Q: What is the target, and where does the binder sit?

A: It is a SiaC family regulatory phosphoprotein domain-containing protein from Cytophagales, possibly just one domain of it. The site is a mostly helical surface that mixes charged and hydrophobic side chains. All structures and binding outcomes here come from computation, not from measurement.

Q: The target sequence is MNNFKYNNESNEASPQIYLDVLSGKCSITGNSYIENARQFYKPVLSWINDYAQIGSTHQQTLKWDIKLYYINSTSKKTLVVILKKLSSYQNKGGKVSINWHCSPQDNDLLEEITLMAEASNMTINILDI
The starting design, a 63-residue minibinder, is SSEEEEVEIAAESGALNEDNLYRIIDLFDAGKYDELERILNEAKFPSDETKSFIKFLLSIDKR

A model of the two together, with the target as the first chain:
Amino acid sequence: MNNFKYNNESNEASPQIYLDVLSGKCSITGNSYIENARQFYKPVLSWINDYAQIGSTHQQTLKWDIKLYYINSTSKKTLVVILKKLSSYQNKGGKVSINWHCSPQDNDLLEEITLMAEASNMTINILDI
Amino acid sequence: SSEEEEVEIAAESGALNEDNLYRIIDLFDAGKYDELERILNEAKFPSDETKSFIKFLLSIDKR
Repeated sequence: MNNFKYNNESNEASPQIYLDVLSGKCSITGNSYIENARQFYKPVLSWINDYAQIGSTHQQTLKWDIKLYYINSTSKKTLVVILKKLSSYQNKGGKVSINWHCSPQDNDLLEEITLMAEASNMTINILDI
Repeated sequence: SSEEEEVEIAAESGALNEDNLYRIIDLFDAGKYDELERILNEAKFPSDETKSFIKFLLSIDKR
């Protein structure tokens, strides 16, 4: 399986995404105003599925760093689908850590991250930016 | 609808896959909140995972 990389600096509505197989470092950074978030994030879900098929013999920790300033409604829903898939991987013996970088002054986003953690049954470490 | 029935069947079996999560999202995006509330409140709902996801959807602000 291959790494996944998305970086389109001319598109402010979509985040940068880097998913690395060898290191297990995964990042989603920027903004997510995407109209069709389901389509946009589909390769991310596919990457997690492919990684999980080899993960039973692979004890590396998937380390997710999420830093999103603006997230629209359809992106929030799709991000929870991603988190639920990571929770499923964890329930099958996989190792996952999730760091979500958020301003302590953004109370609305902090509340939404807490709801996403509950909805996905994932532990999310909220780190100050 | 048959889409709504498929979601209920999957929730009853205790496992939600990616397709069923998106079917729940489609109900929300179509404004079928009464159908989502019915799914939450019926005794055939075997999974806390399904309940948590529907509660999340119903709690997010529109846009």
How are its variants compared?

A: Each is made from the best design so far, called the template, and judged against it. Replacements are always in the binder, which meets the target through its second and fourth helices.

Q: In the second helix, Phe28 rests against the target's Lys77. What does F28S do?

A: The predicted effect is positive, and this variant becomes the template. Ser28 hydrogen-bonds to Lys77, although the binder's Leu21 loses touch with the target's Val81. A small hydroxyl probably suits the lysine's charged tip better than a bulky ring does.

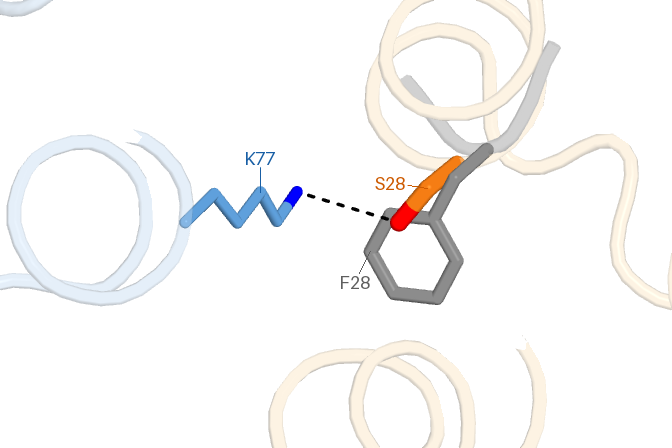
F28S beside Lys77, with the old side chain gray, the new one orange and the target's residues blue. Each close-up shows one of several predicted models, with close polar atoms joined by dashes; some don't hold up in repeat predictions, and the text doesn't count them.

Q: Ile60, in the fourth helix, lies against the target's Lys76 and Lys77. What about I60E?

A: Predicted binding is weaker, so Ile60 stays. The binder shifts, and Glu60 meets the target's Ser73 instead. New contacts form elsewhere, but Ser28 and Asp29 lose their bonds to the target's Lys77, and Glu49 its salt bridge to Lys84. The lysines' hydrocarbon stems seem to favor a nonpolar neighbor here.

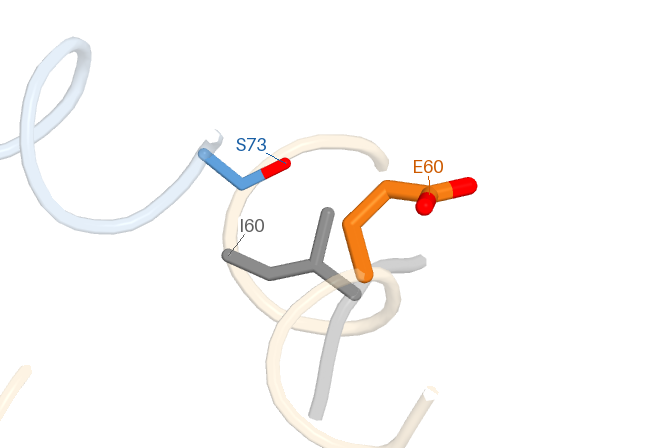
I60E near the target's Ser73, with the old binder laid onto the new pose.

Q: Leu21 touches the target's Lys84, and Ser52 its Glu118. How do L21Q and S52K fare together?

A: The pair is predicted to improve binding and is carried forward. Gln21 and Lys52 keep the same partners. Glutamine may suit a charged neighbor better than leucine, and lysine may complement the glutamate, but no new bond appears and neither replacement can be credited alone.

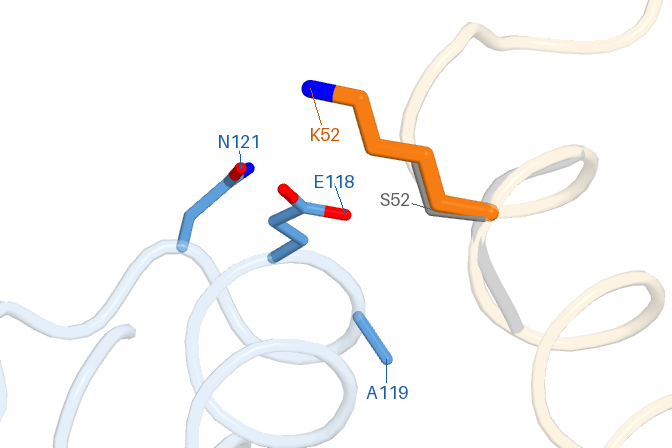
S52K with the target's Glu118, Ala119 and Asn121.

Q: Tyr22 covers the target's Arg38, Leu45 and Val81, while Phe53 touches its Val80. What happens with Y22L and F53M?

A: Predicted affinity is lower, and the template stands. Met53 reaches Val80 and Lys84, but Leu22 retains only Arg38. Uncovering the hydrophobic Leu45 and Val81 is a plausible cost, though the methionine may contribute.

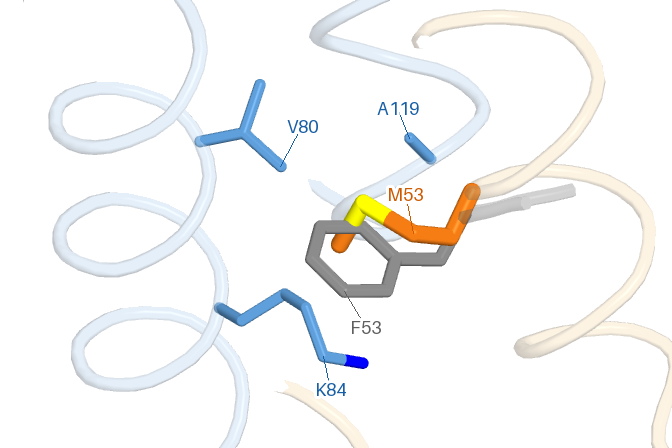
F53M with the target's Val80, Lys84 and Ala119.

Q: The binder's Glu49 forms a salt bridge with the target's Lys84. What is the effect of E49A?

A: It is predicted to be deleterious, so Glu49 remains. Alanine only grazes the target's Lys84 and Ala119, and the binder's Tyr22 loses contact with Val81. The missing charge pair is the likely reason.

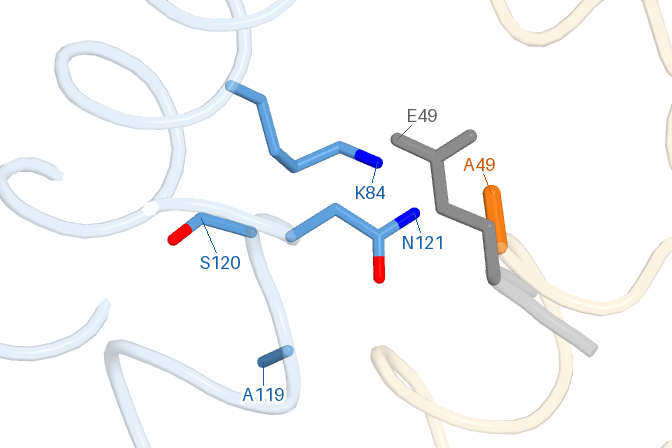
E49A with the target's Lys84, Ala119, Ser120 and Asn121.

Q: Ile25 lies against the target's Lys77, Lys52 meets its Glu118, and the terminal Arg63 brushes its Glu111. What do I25T, K52L and R63K do?

A: Predicted binding is much weaker, and none is kept. Thr25 leaves Lys77 and just skims the target's Arg38, Leu52 hardly reaches Glu118 or Ala119, and Lys63 has no lasting partner. Lost packing at 25 and lost charge at 52 could both matter.

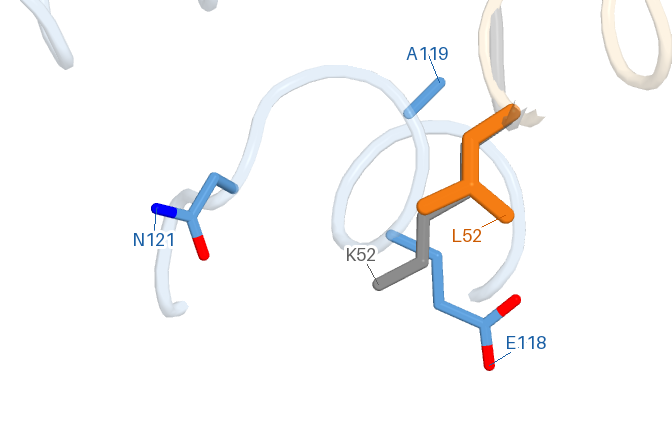
K52L with the target's Glu118, Ala119 and Asn121.

Q: Ser28 hydrogen-bonds to the target's Lys77, Leu57 leans on that lysine, and Glu49 pairs with its Lys84. What about S28V, E49K and L57F?

A: The predicted effect is strongly negative, so the template is unchanged. The binder cannot be placed reliably, leaving no contacts to interpret. Valine cannot make the serine's hydrogen bond, and Lys49 might repel the target's Lys84, but the three effects cannot be separated.

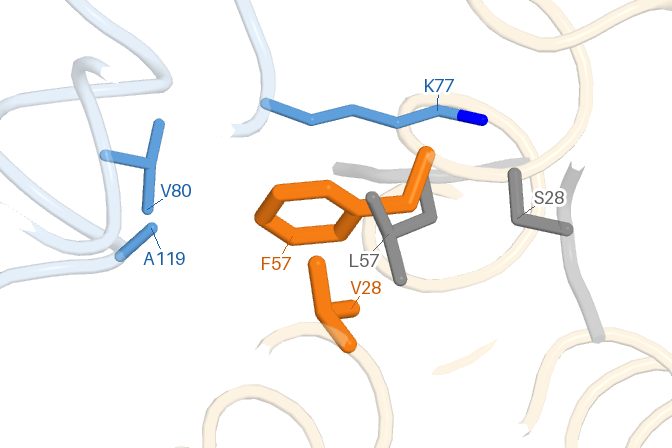
L57F and S28V with the target's Lys77, Val80 and Ala119.

Q: Glu18 touches the target's Val81 and forms a salt bridge with its Lys85, while Gln21 rests on its Lys84. How do E18Q and Q21N compare?

A: They are predicted to impair binding and are dropped. Gln18 touches Lys85 without a salt bridge, and the shorter Asn21 scarcely reaches Val81 or Lys84. The binder's Lys52 also leaves the target's Glu118. Lost charge or lost reach could be responsible.

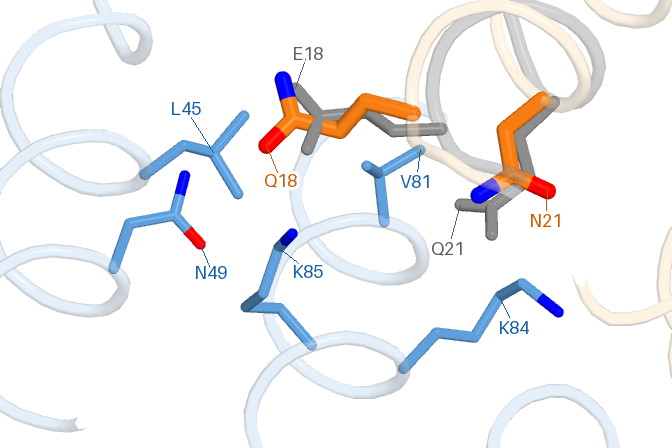
E18Q and Q21N with the target's Leu45, Asn49, Val81, Lys84 and Lys85.

Q: What does I25M do on its own, where Ile25 meets the target's Lys77?

A: Predicted affinity is lower, and Ile25 stays. Met25 keeps Lys77 and adds Val81, while the binder's Asp29 gains a salt bridge to the target's Arg38, so the contacts do not explain the result. Isoleucine may simply fit better than the flexible methionine or the smaller, polar threonine.

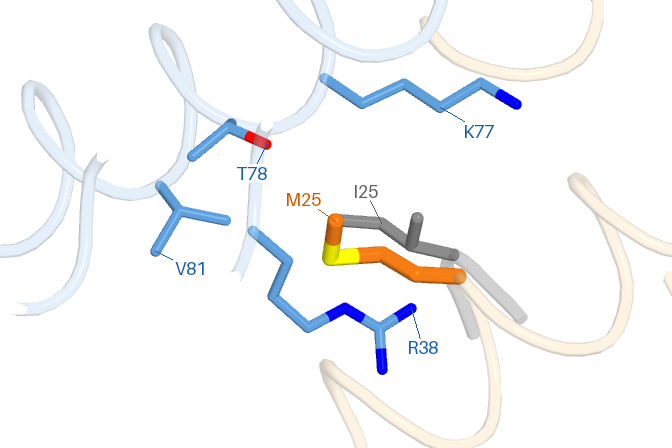
I25M with the target's Arg38, Lys77, Thr78 and Val81.

Q: Y22F removes the hydroxyl from the ring lying over the target's Arg38, Leu45 and Val81. What follows?

A: Predicted binding is stronger, making this the template. Phe22 keeps all three partners and adds Thr78. The binder's Asp19 pairs with the target's Arg38 and Asp29 hydrogen-bonds to its Thr74, though contacts with its Glu118 and Lys76 are lost. A plain ring probably settles into this partly hydrophobic patch better than tyrosine, while covering more than leucine.

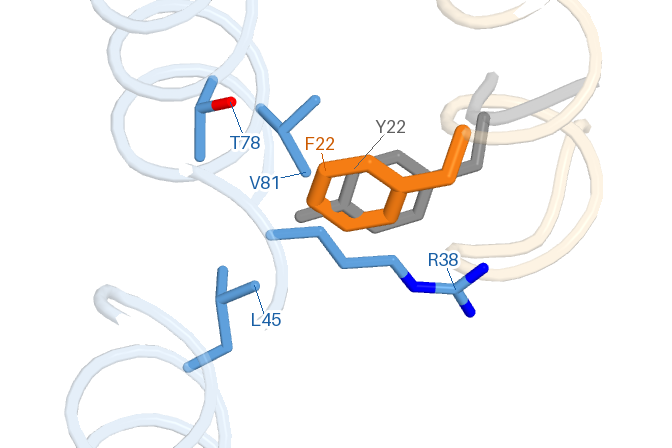
Y22F with the target's Arg38, Leu45, Thr78 and Val81.

Q: Glu8 in the first helix, Ala15 in a loop and Asp48 in the fourth helix have no persistent target contacts. What comes of E8K, A15G and D48E?

A: The combination is predicted to be beneficial, and all three enter the template. None of the new residues engages the target, and the only addition is packing between the binder's Asp29 and the target's Thr74. The contacts leave the gain largely unexplained; an effect on the binder's own fold is possible.

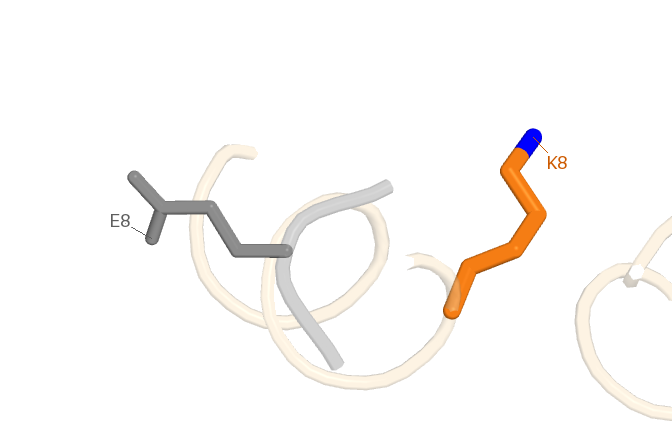
E8K, with the old binder laid onto the new pose and no target residue close enough to draw.

Q: Asp19 pairs with the target's Arg38, and Phe22 covers its Arg38, Leu45, Thr78 and Val81. Phe56 spans its Lys77, Val80, Leu115, Met116 and Ala119. What about D19A, F22Y and F56Y?

A: The predicted effect is negative, and the template holds. Ala19 loses the salt bridge, although the binder's Asp26 takes up Arg38. Tyr22 gives up Thr78, and Tyr56 trades Lys77 for a hydrogen bond to the target's Glu112. Undoing Y22F probably explains part of the decline, so Tyr56 cannot be judged alone.

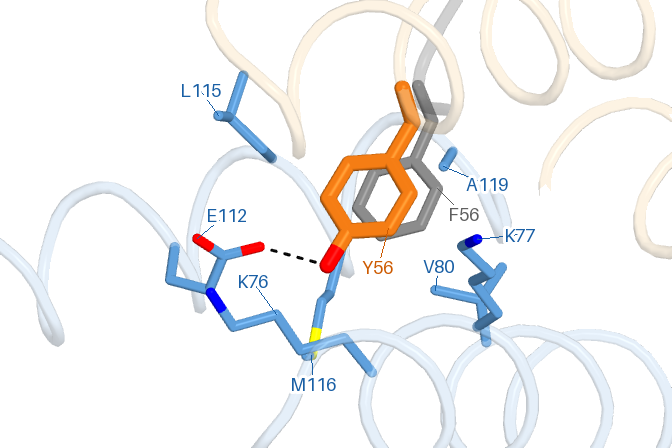
F56Y with the target's Lys76, Lys77, Val80, Glu112, Leu115, Met116 and Ala119.

Q: Glu18 now touches the target's Leu45 and pairs with its Lys85, and Leu57 leans on its Lys77. What do E18Q and L57Y do?

A: Predicted affinity is higher, and both are carried forward. Gln18 hydrogen-bonds to Lys85. Tyr57 lies against Lys77 and Val80 and hydrogen-bonds to the backbone of Lys77, which neither leucine nor phenylalanine could do with its side chain. The target's Arg38 also switches from the binder's Asp19 to Asp26. The tyrosine's added contacts are a plausible cause, though it is not tested alone.

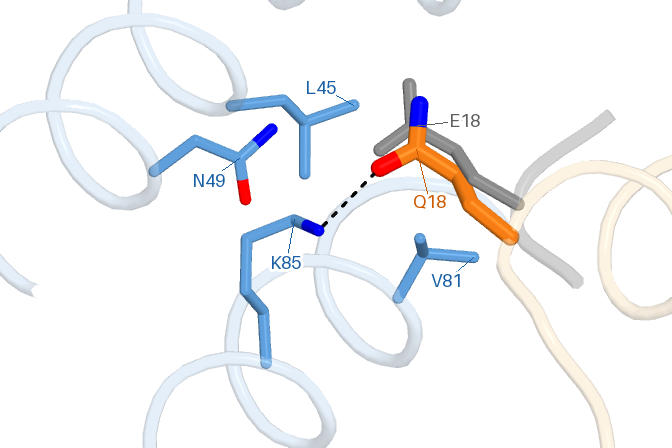
E18Q with the target's Leu45, Asn49, Val81 and Lys85.

Q: Phe53 sits against the target's Val80 and Lys84, and Arg63 now forms a salt bridge with its Glu112. How do F53Y and R63W fare?

A: They are predicted to impair binding, so neither is adopted. Tyr53 keeps both partners, whereas Trp63 finds no stable contact. The lost salt bridge is the visible cost, but the extra hydroxyl at 53 may also be unfavorable.

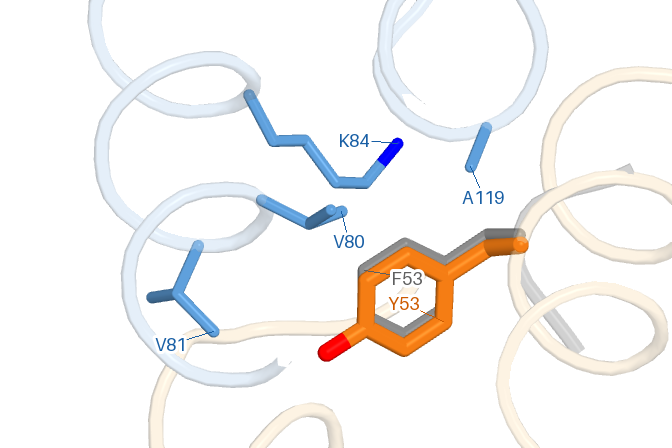
F53Y with the target's Val80, Val81, Lys84 and Ala119.

Q: Gln18 hydrogen-bonds to the target's Lys85, while Ser13 and Ser59 have no regular partners. What happens with S13N, Q18E and S59E?

A: The set is predicted to be neutral, and the template stays. Glu18 restores the salt bridge to Lys85, while Asn13 and Glu59 remain out of contact. Position 18 apparently accepts an acid or an amide, which hints that Asn21 and Tyr57 drove the earlier outcomes involving E18Q.

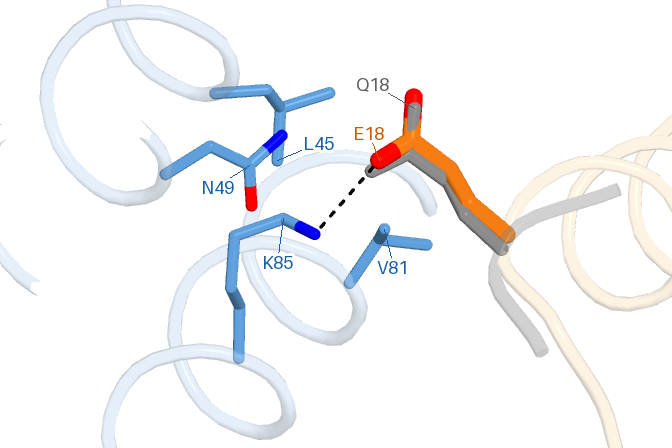
Q18E with the target's Leu45, Asn49, Val81 and Lys85.

Q: Asn20 is in the second helix but has no sustained target contact. What does N20D do?

A: Predicted binding is about the same, so Asn20 is retained. Asp20 has no partner either, which probably explains why the added charge matters little.

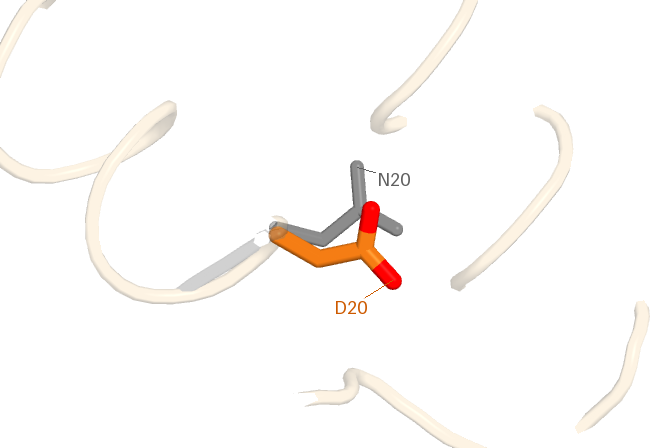
N20D, with no target residue close enough to draw.

Q: And S59E alone, at a fourth-helix position that does not engage the target?

A: Predicted affinity is essentially unchanged, and Ser59 stays. Glu59 remains unpaired. A few contacts rearrange, with the binder's Ile60 trading the target's Lys76 for Glu112, apparently to little net effect.

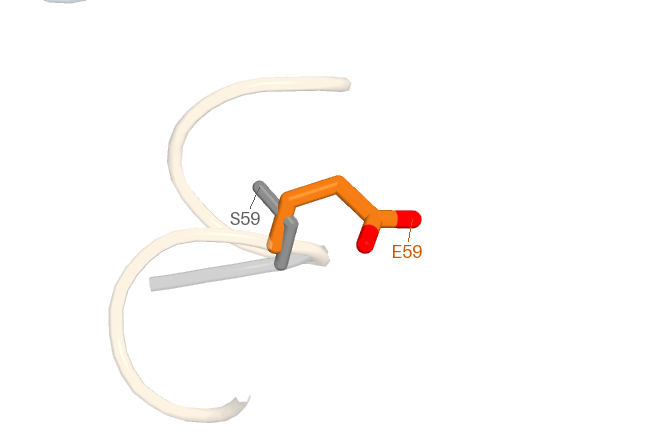
S59E, with no target residue near enough to be shown.

Q: Which design is best overall?

A: The template carrying E8K, A15G, E18Q, L21Q, Y22F, F28S, D48E, S52K and L57Y. Its predicted binding is far stronger than the starting design's, and its interface is modelled with confidence.
Its sequence is SSEEEEVKIAAESGGLNQDNQFRIIDLSDAGKYDELERILNEAKFPSEETKKFIKFYLSIDKR

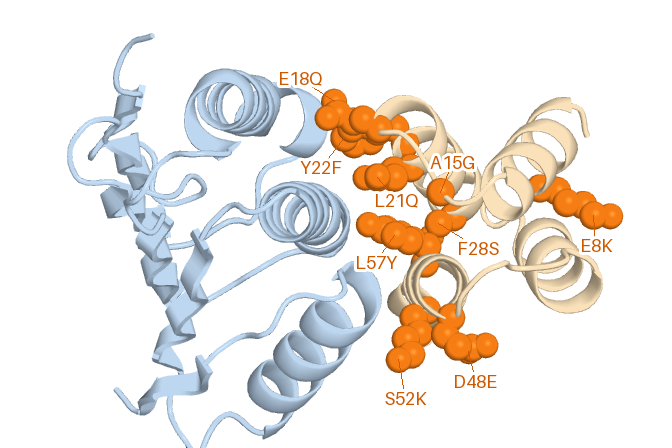
The whole final complex, with the target pale blue, the binder pale orange and side chains that differ from the start as orange spheres.

Q: What does this target want from a binder?

A: The predictions favor surrounding the target's Lys77 with both nonpolar and polar partners. The binder's Ile25, Tyr57 and Ile60 press against it, Ser28 and Tyr57 supply hydrogen bonds, and Asp29 and Asp61 form salt bridges.

The favored design covers hydrophobic patches with aromatic rings: Phe22 on the target's Leu45 and Val81, Phe53 on its Val80, and Phe56 on its Val80, Leu115, Met116 and Ala119. Around these, the binder's Glu49 and Gln21 meet the target's Lys84, glutamine or glutamate at 18 meets Lys85, Asp26 meets Arg38, and Arg63 meets Glu112.

Single replacements argue against an acid at 60, alanine at 49, methionine at 25, phenylalanine at 28 and tyrosine at 22. Combined ones suggest, less firmly, avoiding shorter side chains at 21, 22 and 25, a positive charge at 49, and loss of the positive charge at 52 or 63.